# Design review of a nanobody against a CN hydrolase domain-containing protein

Target, a CN hydrolase domain-containing protein: MKIAFVEWPEGLSVDHGEWQRLMCSIQAAEIDLLVTNELPFGRWIADERSFSEDLARYSIDAHERGLEALAALKLPAIISSRPIWYNERLVNEAFVLEHGYVRALHRKQYFPSEPGWYEDDWFVGDGSGFAVNEVLGIKVGILLCTEAMFNEHARAYGKQEASLIIIPRATGRDTTMWKTAAAMASLVSGAYVVSSNRTGRSKSGTVFGGRGFAYAPEGQMLTQTSKANTLQVFELDLALSDAARRSYPCYVSELN

Starting nanobody: QVQLQESGGGLVQPGGSLRLSCAASGFRLGKYSMSWVRQAPGEGREWVSYISESGSLKYYADSVKGRFTIARDNVKNTLYLLMDSLKSDDTAVYYCARQKQVVIGGVPDDDIDVWGQGTQVTVSS

Folding the sequences together gives this model.
């Protein structure tokens, strides 16, 4: 199974030539599963300190147009995230797109609150859990950006027999902590870990560092994106994940 | 209390036009995807049209494409179905419906959590 991950630019619009170039590249690669960065379309609205209903509507619109554009790729599956109304705020929902249908996989529960990432003012957690879902016959766990730092969920995904953990990001230039979190997630779960990231600079100067990456079940990095290669692909082998789950440290029982 | 109330149905001659209205109460219509669904006598329910939360995605059943237009007024909290070039096959009870999820490509699904009471449209010579 061929899994693709990306670094897509801040402010990505499906109406512009950049999307056409990205679309052509994706279709040429004969991909089974595409993973995008967190909230990939339009501007990163959490860059603004205060919640704005107009900006929330803008982001919902950008992602609805983006969803139609993703469907036009005609891939077997696409995993991405989008903003959805939840009372007077938003939820950040990871979803899978298959055969023109959207299925919810996870809603983000942990949010940062710092310059450039005022997510706590925009989004709420709905209290939903961290459950494994099946996508293309693969058991998949989601950790949206900051959630990767709650590594107990990666371990729990392994106990649910996840073969793939997906970490969509919108993070800065320094990838050291994100690579550390992802490598540890692959080690404690026995799953592959794949992460796509936002790249570029926001209106208020927030820098997104790009560099999506993938890790094998034993914690070894497989490949990463760059400015020159904004799309990367790896082959997922379920047998390697199955073997890793039977090996140290995955076989060690949890307390209670 | 969440409610949907349709109006604007009636008797019309073939080739005529009607505008259906759906007044929403108890929720903000602009925060939900909405559909029109119809049911002819002795028939199952048929999706007619869909509008997304933002209003940017609009889909139509092949049987009505080019003749019907879905529209929404968030200030009046009202959904509309503008029906032109009506045919006898359009005779049905028309329901306004609130969806929980986005539908891509105009394929309706079972994800409806609020139904209106319906309004009768009859097309006869």
């Amino acid at each position: 199974m061929k899994i693709a991950f990306v670094e897509w630019p801040e402010g990505l619009s499906v109406d512009h030539g950049e999307w056409q170039r990205l679309m052509c590249s994706i279709q040429a690669a004969e991909i089974d599963l595409l993973v995008t960065n967190e909230l990939p379309f339009g501007r990163w609205i959490a860059d603004e300190r205060s919640f704005s209903e107009d900006l929330a509507r803008y982001s919902i619109d950008a992602h609805e147009r983006g969803l139609e554009a993703l469907a036009a790729l005609k891939l077997p599956a696409i995993i991405s995230s989008r903003p959805i109304w939840y009372n007077e705020r938003l939820v950040n929902e990871a979803f899978v797109l298959e055969h023109g249908y959207v299925r919810a996989l996870h809603r983000k529960q942990y949010f940062p609150s710092e310059p450039g990432w005022y997510e706590d003012d925009w989004f709420v957690g709905d209290g939903s859990g961290f459950a494994v879902n099946e996508v293309l016959g693969i058991k998949v766990g989601i950790l949206l950006c900051t959630e990767a730092m709650f590594n107990e969920h990666a371990r729990a995904y392994g106990k649910q027999e996840a073969s793939l953990i997906i970490i969509p990001r919108a993070t800065g230039r320094d990838t050291t902590m994100w690579k550390t979190a992802a490598a540890m997630a692959s080690l404690v779960s026995g799953a592959y870990v794949v992460s796509s990231n936002r790249t570029g600079r926001s209106k208020s100067g927030t820098v997104f560092g790009g560099r999506g990456f993938a890790y094998a079940p034993e914690g070894q990095m497989l490949t990463q994106t760059s400015k020159a290669n904004t799309l990367q692909v790896f082959e997922l082998d379920l047998a390697l994940s199955d073997a890793a789950r039977r090996s140290y440290p995955c076989y060690v029982s949890e307390l209670n | 209390q969440v409610q949907l109330q349709e109006s604007g149905g009636g008797l019309v001659q073939p080739g005529g036009s009607l505008r259906l209205s759906c007044a929403a109460s108890g929720f903000r219509l602009g925060k939900y995807s909405m559909s029109w669904v119809r049911q002819a006598p002795g028939e199952g329910r048929e999706w007619v049209s869909y509008i997304s939360e933002s209003g940017s995605l609009k889909y139509y059943a092949d049987s009505v494409k080019g003749r019907f237009t879905i529209a929404r007024d968030n200030v009046k909290n009202t959904l509309y179905l503008l029906m032109d070039s009506l045919k006898s096959d359009d005779t049905a009870v028309y329901y306004c419906a609130r969806q929980k999820q986005v539908v891509i490509g105009g394929v309706p699904d079972d994800d409806i959590d609020v139904w209106g009471q319906g309004t009768q449209v009859t097309v006869s010579s």

The site combined an acidic helical face of the target, carrying Asp61, Glu64 and Glu68, with strand residues Arg82, Ile84 and Trp85 and a loop bearing Glu88. Numbering is sequential along each chain and follows no antibody scheme. All structures and binding effects described here were computed, not measured. Each round mutated the parent sequence, meaning the best binder so far.

Round 1. Leu57Asn + Gln101Tyr replaced a CDR2 leucine lying against target Glu64 and Glu68 and a CDR3 glutamine grazing target Val102. The predicted verdict was a severely impaired binder. No reliable pose emerged, possibly because asparagine covered the glutamates' carbon stems less well than leucine.

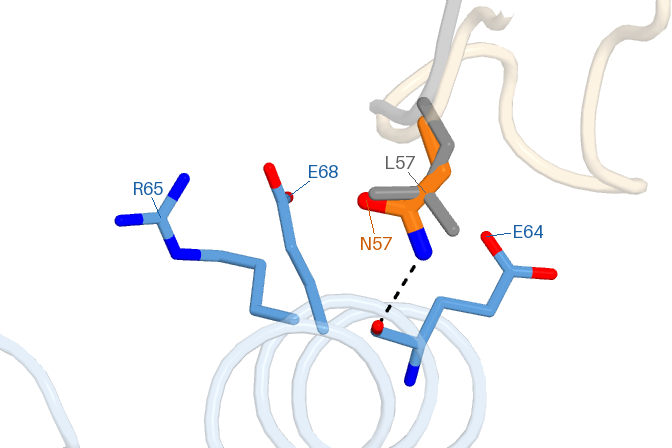
Leu57Asn near target Glu64 and Glu68, with the old side chain gray, the new one orange and target residues blue. In every panel, a dashed line is a polar contact in that particular model; a bond that most other predictions lack is treated as absent in the text.

Round 2. Arg28Gln + Ser54Arg changed a CDR1 arginine salt-bridged to target Glu53 and Glu88 and a CDR2 serine hydrogen-bonded to target Asp61 and Glu64. Per the model, the pair probably impaired recognition greatly. The binder could not be placed confidently. Despite its complementary charge, arginine may have been too large for position 54.

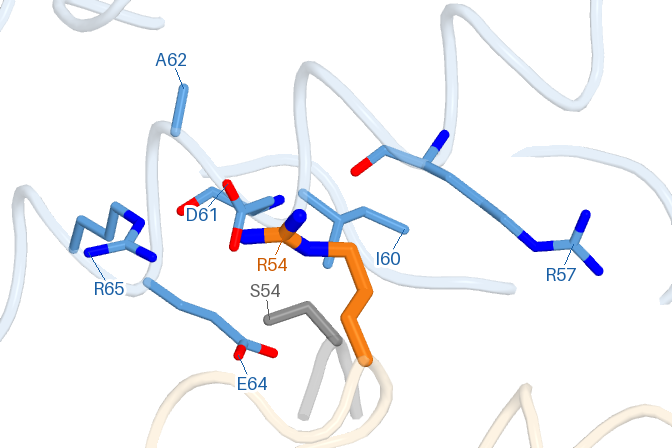
Ser54Arg overlaid on the parent pose, near target Ile60, Asp61 and Glu64.

Round 3. Glu53Tyr + Leu57Arg altered binder Glu53, whose backbone bonded to target Glu64 despite their like charges, and the leucine covering target Glu64 and Glu68. With both, the binder was expected to bind far less avidly. No dependable geometry explained why this seemingly favorable shift in charge fared badly.

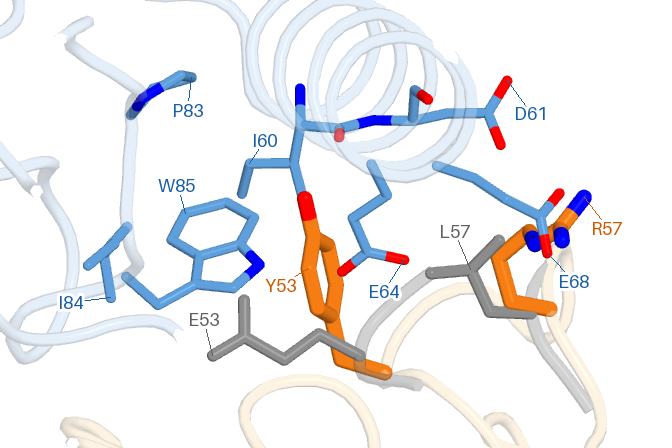
Glu53Tyr + Leu57Arg overlaid on the parent pose, near target Glu64, Glu68 and Trp85.

Round 4. Glu53Tyr + Leu57His revisited the same two neighbors of target Glu64. The computed verdict was again a much poorer binder, with no settled pose. The shared tyrosine, the loss of leucine, or both could have been responsible.

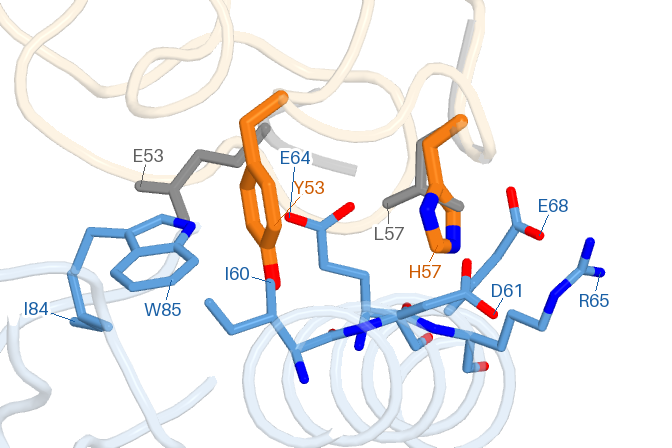
Glu53Tyr + Leu57His overlaid on the parent pose, near target Glu64, Glu68 and Trp85.

Round 5. Arg28Lys + Ser54Tyr kept the charge that paired with target Glu53 and Glu88 and put a ring where serine had bonded to target Asp61 and Glu64. Modelled recognition fell sharply. The pose was uncertain, but tyrosine may have crowded the helix.

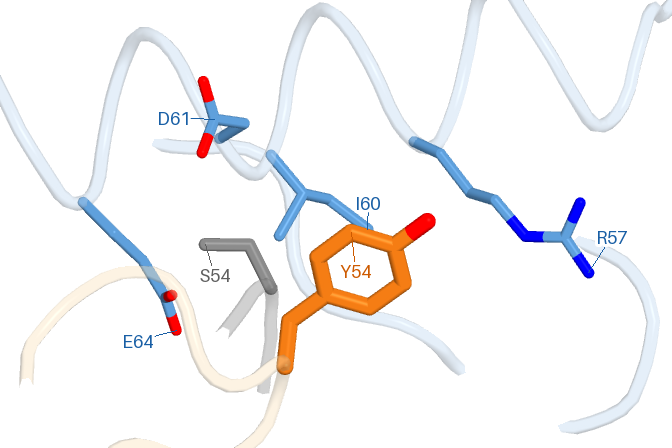
Ser54Tyr beside target Ile60, Asp61 and Glu64.

Round 6. Ser56Thr + Val107Leu enlarged a CDR2 serine hydrogen-bonded to target Asp61 and a CDR3 valine resting on target Tyr101. With these mutations, predicted binding was much weaker. No trustworthy pose remained to explain the cost of such conservative changes.

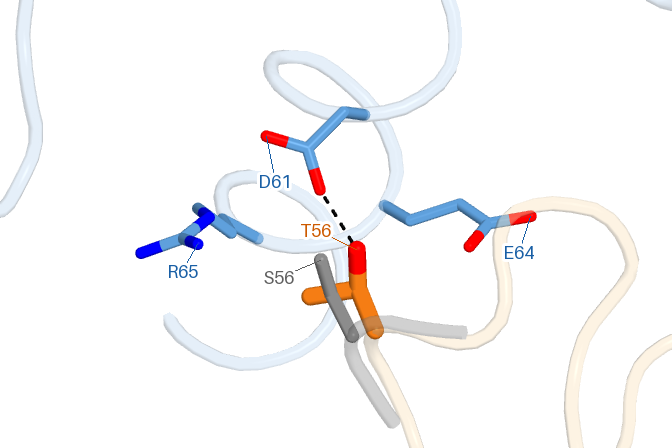
Ser56Thr beside target Asp61, Glu64 and Arg65.

Round 7. Arg28Gly + Tyr59Trp removed the side chain bridging target Glu53 and Glu88 and replaced a CDR2 tyrosine hydrogen-bonded to target Glu68. The prediction was a badly impaired binder. Its placement was unresolved, perhaps because polar anchors in both loops went at once.

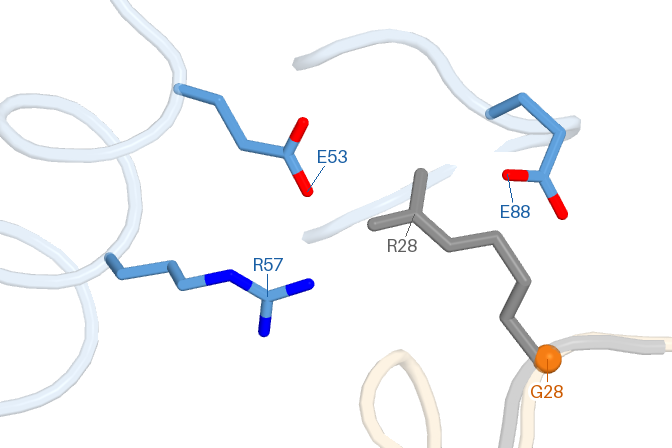
Arg28Gly beside target Glu53, Arg57 and Glu88.

Round 8. Arg28Lys + Val107Thr changed the same bridging arginine and the valine against target Tyr101. Per the model, recognition probably stayed about the same, and the starting design remained the parent sequence. Neither new residue held a persistent contact, suggesting that the old contacts were dispensable and that Ser54Tyr was the likelier liability in round 5.

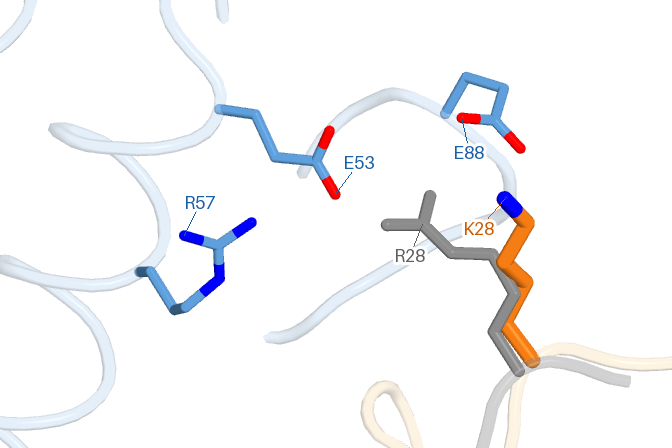
Arg28Lys beside target Glu53, Arg57 and Glu88.

Round 9. Glu53Asn + Ile104Gln replaced the acid beside target Glu64 and a CDR3 isoleucine touching target Leu67. With this pair, the binder was expected to bind far less tightly. It found no convincing pose; making a hydrophobic contact polar may have outweighed any relief of charge repulsion.

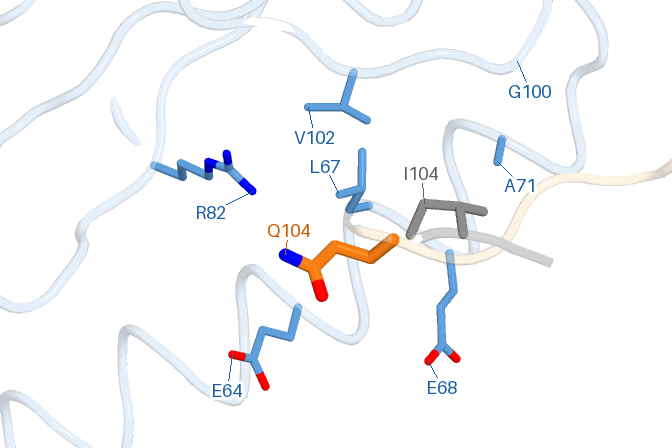
Ile104Gln among target Leu67, Glu68 and Ala71.

Round 10. Gly55Arg + Ser56Trp replaced a CDR2 glycine that only brushed target Glu64 and the serine bonded to target Asp61. The modelled verdict was a far weaker binder. No clear pose formed, plausibly because this turn could not accommodate so much bulk.

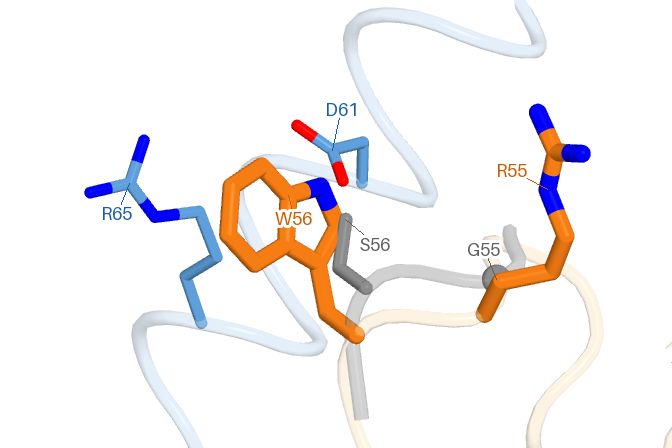
Gly55Arg + Ser56Trp beside target Asp61 and Arg65.

Round 11. Lys31Arg + Glu53Gln changed the acid near target Glu64 and a CDR1 lysine that lay on target Trp85, bonded to the Asn87 backbone and salt-bridged Glu88. Per the model, the pair probably enhanced recognition greatly, and the variant became the parent sequence. Binder Arg31 paired with target Glu53, lay against Trp85 and Glu88, and bonded to the latter's backbone. Binder Gln53 kept its backbone bond to target Glu64, contacted Ile84 and Trp85, and bonded to the Trp85 backbone. Elsewhere, binder Tyr32 met target Glu88, while binder Arg28 lost its bridge to target Glu53 and binder Ser54 its bond to target Asp61. Relieving repulsion while reaching the strand likely helped, although neither mutation was tested alone.

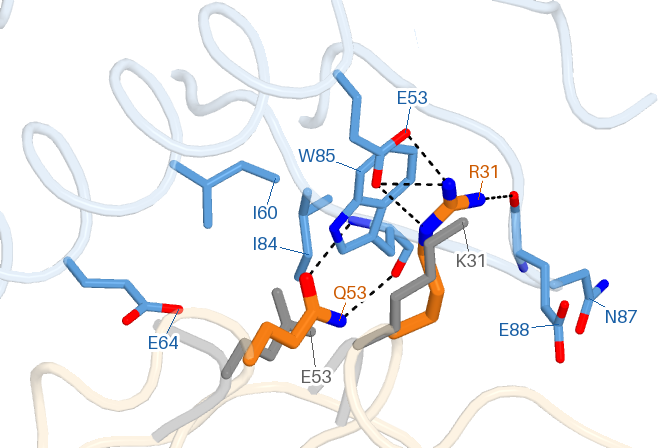
Lys31Arg + Glu53Gln among target Glu53, Glu64, Trp85 and Glu88.

Round 12. Arg28Asn + Ser56Gln replaced the arginine, now holding target Glu88 by a salt bridge and a backbone bond, and the serine bonded to target Asp61. With both, the binder was predicted to bind less avidly. Binder Asn28 kept only the backbone bond, and Gln56 merely leaned on target Asp61, so lost polar interactions probably explained the decline.

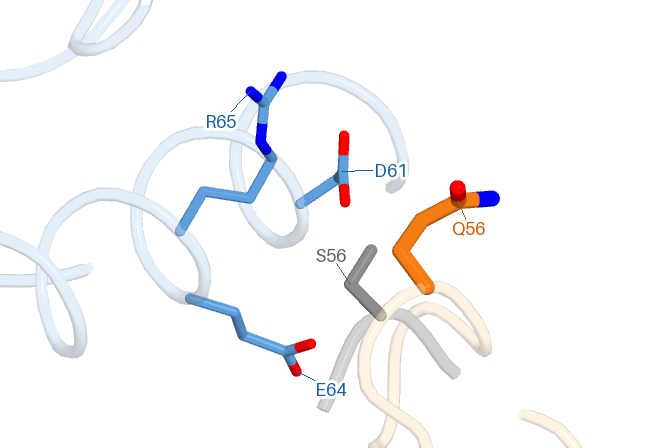
Ser56Gln beside target Asp61, Glu64 and Arg65.

Round 13. Ser56Asp + Leu57Asn changed the serine partnering target Asp61 and the leucine over target Glu64 and Glu68. The computed verdict was severe impairment. There was no reliable pose; the acidic helix probably repelled aspartate, and losing leucine may have added to the cost.

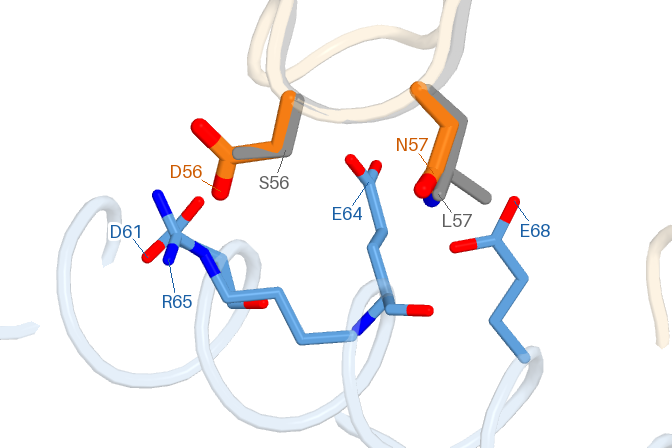
Ser56Asp + Leu57Asn overlaid on the parent pose, near target Asp61, Glu64 and Glu68.

Round 14. Arg28Ile + Ser52Arg replaced the arginine holding target Glu88 and a CDR2 serine hydrogen-bonded to target Glu64. According to the model, recognition probably suffered heavily. The binder's position was undetermined, possibly because arginine did not fit where serine had.

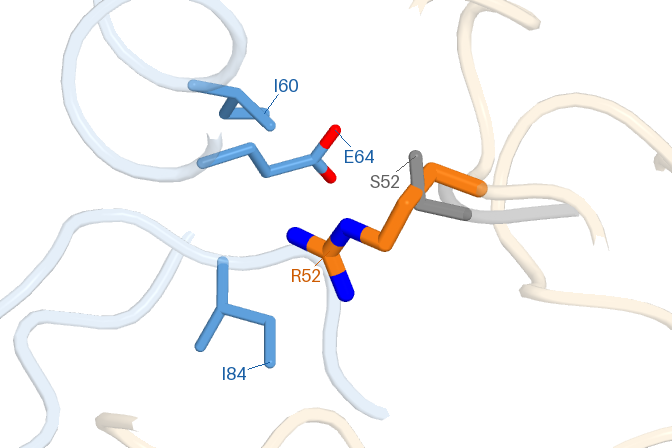
Ser52Arg overlaid on the parent pose, near target Ile60, Glu64 and Ile84.

Round 15. Arg28Asn + Gln53Ser shortened that same arginine and the glutamine reaching target Ile84 and Trp85. With these, weaker binding was expected. Binder Asn28 again kept only its backbone bond to target Glu88, while binder Ser53 bonded to target Glu64 but left the strand. Binder Arg31 also approached the like-charged target Arg57. Any of these changes could have contributed.

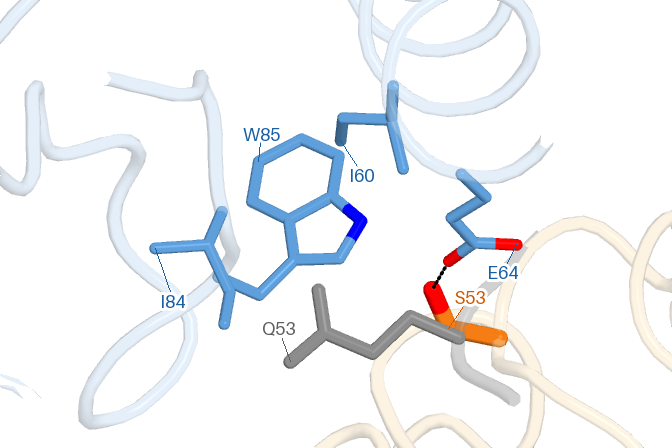
Gln53Ser beside target Glu64, Ile84 and Trp85.

Round 16. Arg31Leu + Ser54Ala replaced the arginine engaging target Glu53, Trp85 and Glu88 and the serine that touched target Asp61 and bonded to Glu64. The predicted verdict was an improved binder, which became the parent sequence. Binder Leu31 rested on target Trp85 and Glu88. Binder Ala54 fitted against target Ile60 and Asp61, keeping its backbone bond to Glu64. Binder Arg28 switched its salt bridge from target Glu88 to Glu53, while binder Tyr32 and Ser56 gained hydrogen bonds to target Glu88 and Glu64, respectively. Nonpolar packing and these rearrangements apparently outweighed the lost bonds, though neither mutation could be credited alone.

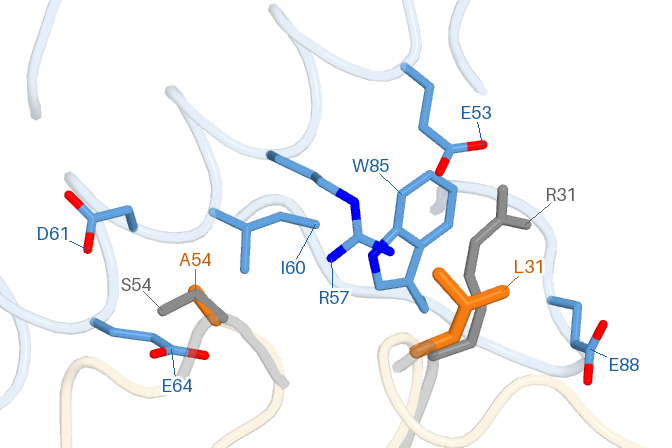
Arg31Leu + Ser54Ala among target Ile60, Asp61, Trp85 and Glu88.

The best design overall carried Lys31Leu + Glu53Gln + Ser54Ala. It had a confidently modelled interface and was predicted to bind far better than the starting nanobody.

Final sequence: QVQLQESGGGLVQPGGSLRLSCAASGFRLGLYSMSWVRQAPGEGREWVSYISQAGSLKYYADSVKGRFTIARDNVKNTLYLLMDSLKSDDTAVYYCARQKQVVIGGVPDDDIDVWGQGTQVTVSS

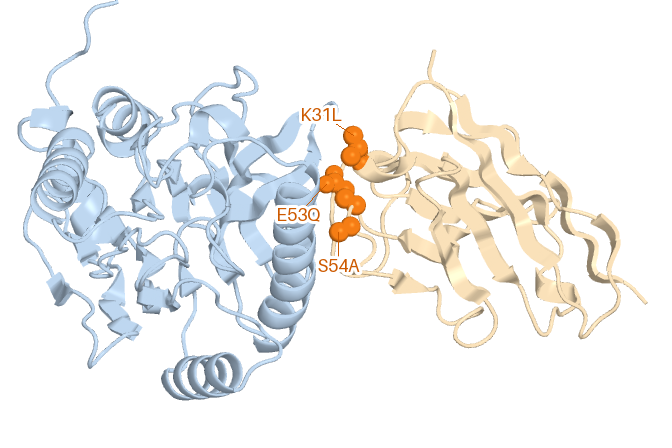
The final complex, with the target pale blue, the binder pale orange and side chains differing from the start as orange spheres.

The predictions favored a compact, uncharged CDR2 against the acidic helix. Binder Ser52, Ser56 and Tyr59 supplied hydrogen bonds to target Glu64, Asp61 and Glu68, respectively, and the loop's backbone also held Glu64. Binder position 54 suited a small side chain, 57 a leucine, and 53 a neutral amide long enough to reach target Trp85. Around this core, the best model placed binder Leu31 on target Trp85, binder Tyr32 at target Glu88, and the hydrophobic binder Ile104 against target Leu67 and Ala71. Positive charge was unnecessary at binder position 31, and the salt bridges of Arg28 appeared dispensable in the starting design.

The predictions disfavored variants with bulk at binder positions 52 and 54 to 56, acids at 53 or 56, or polar replacements at 57 or 104. No variant that added arginine to CDR2 benefited, despite the acidic surface opposite. Because every mutation was tested in a pair, these preferences for individual positions remained inferences.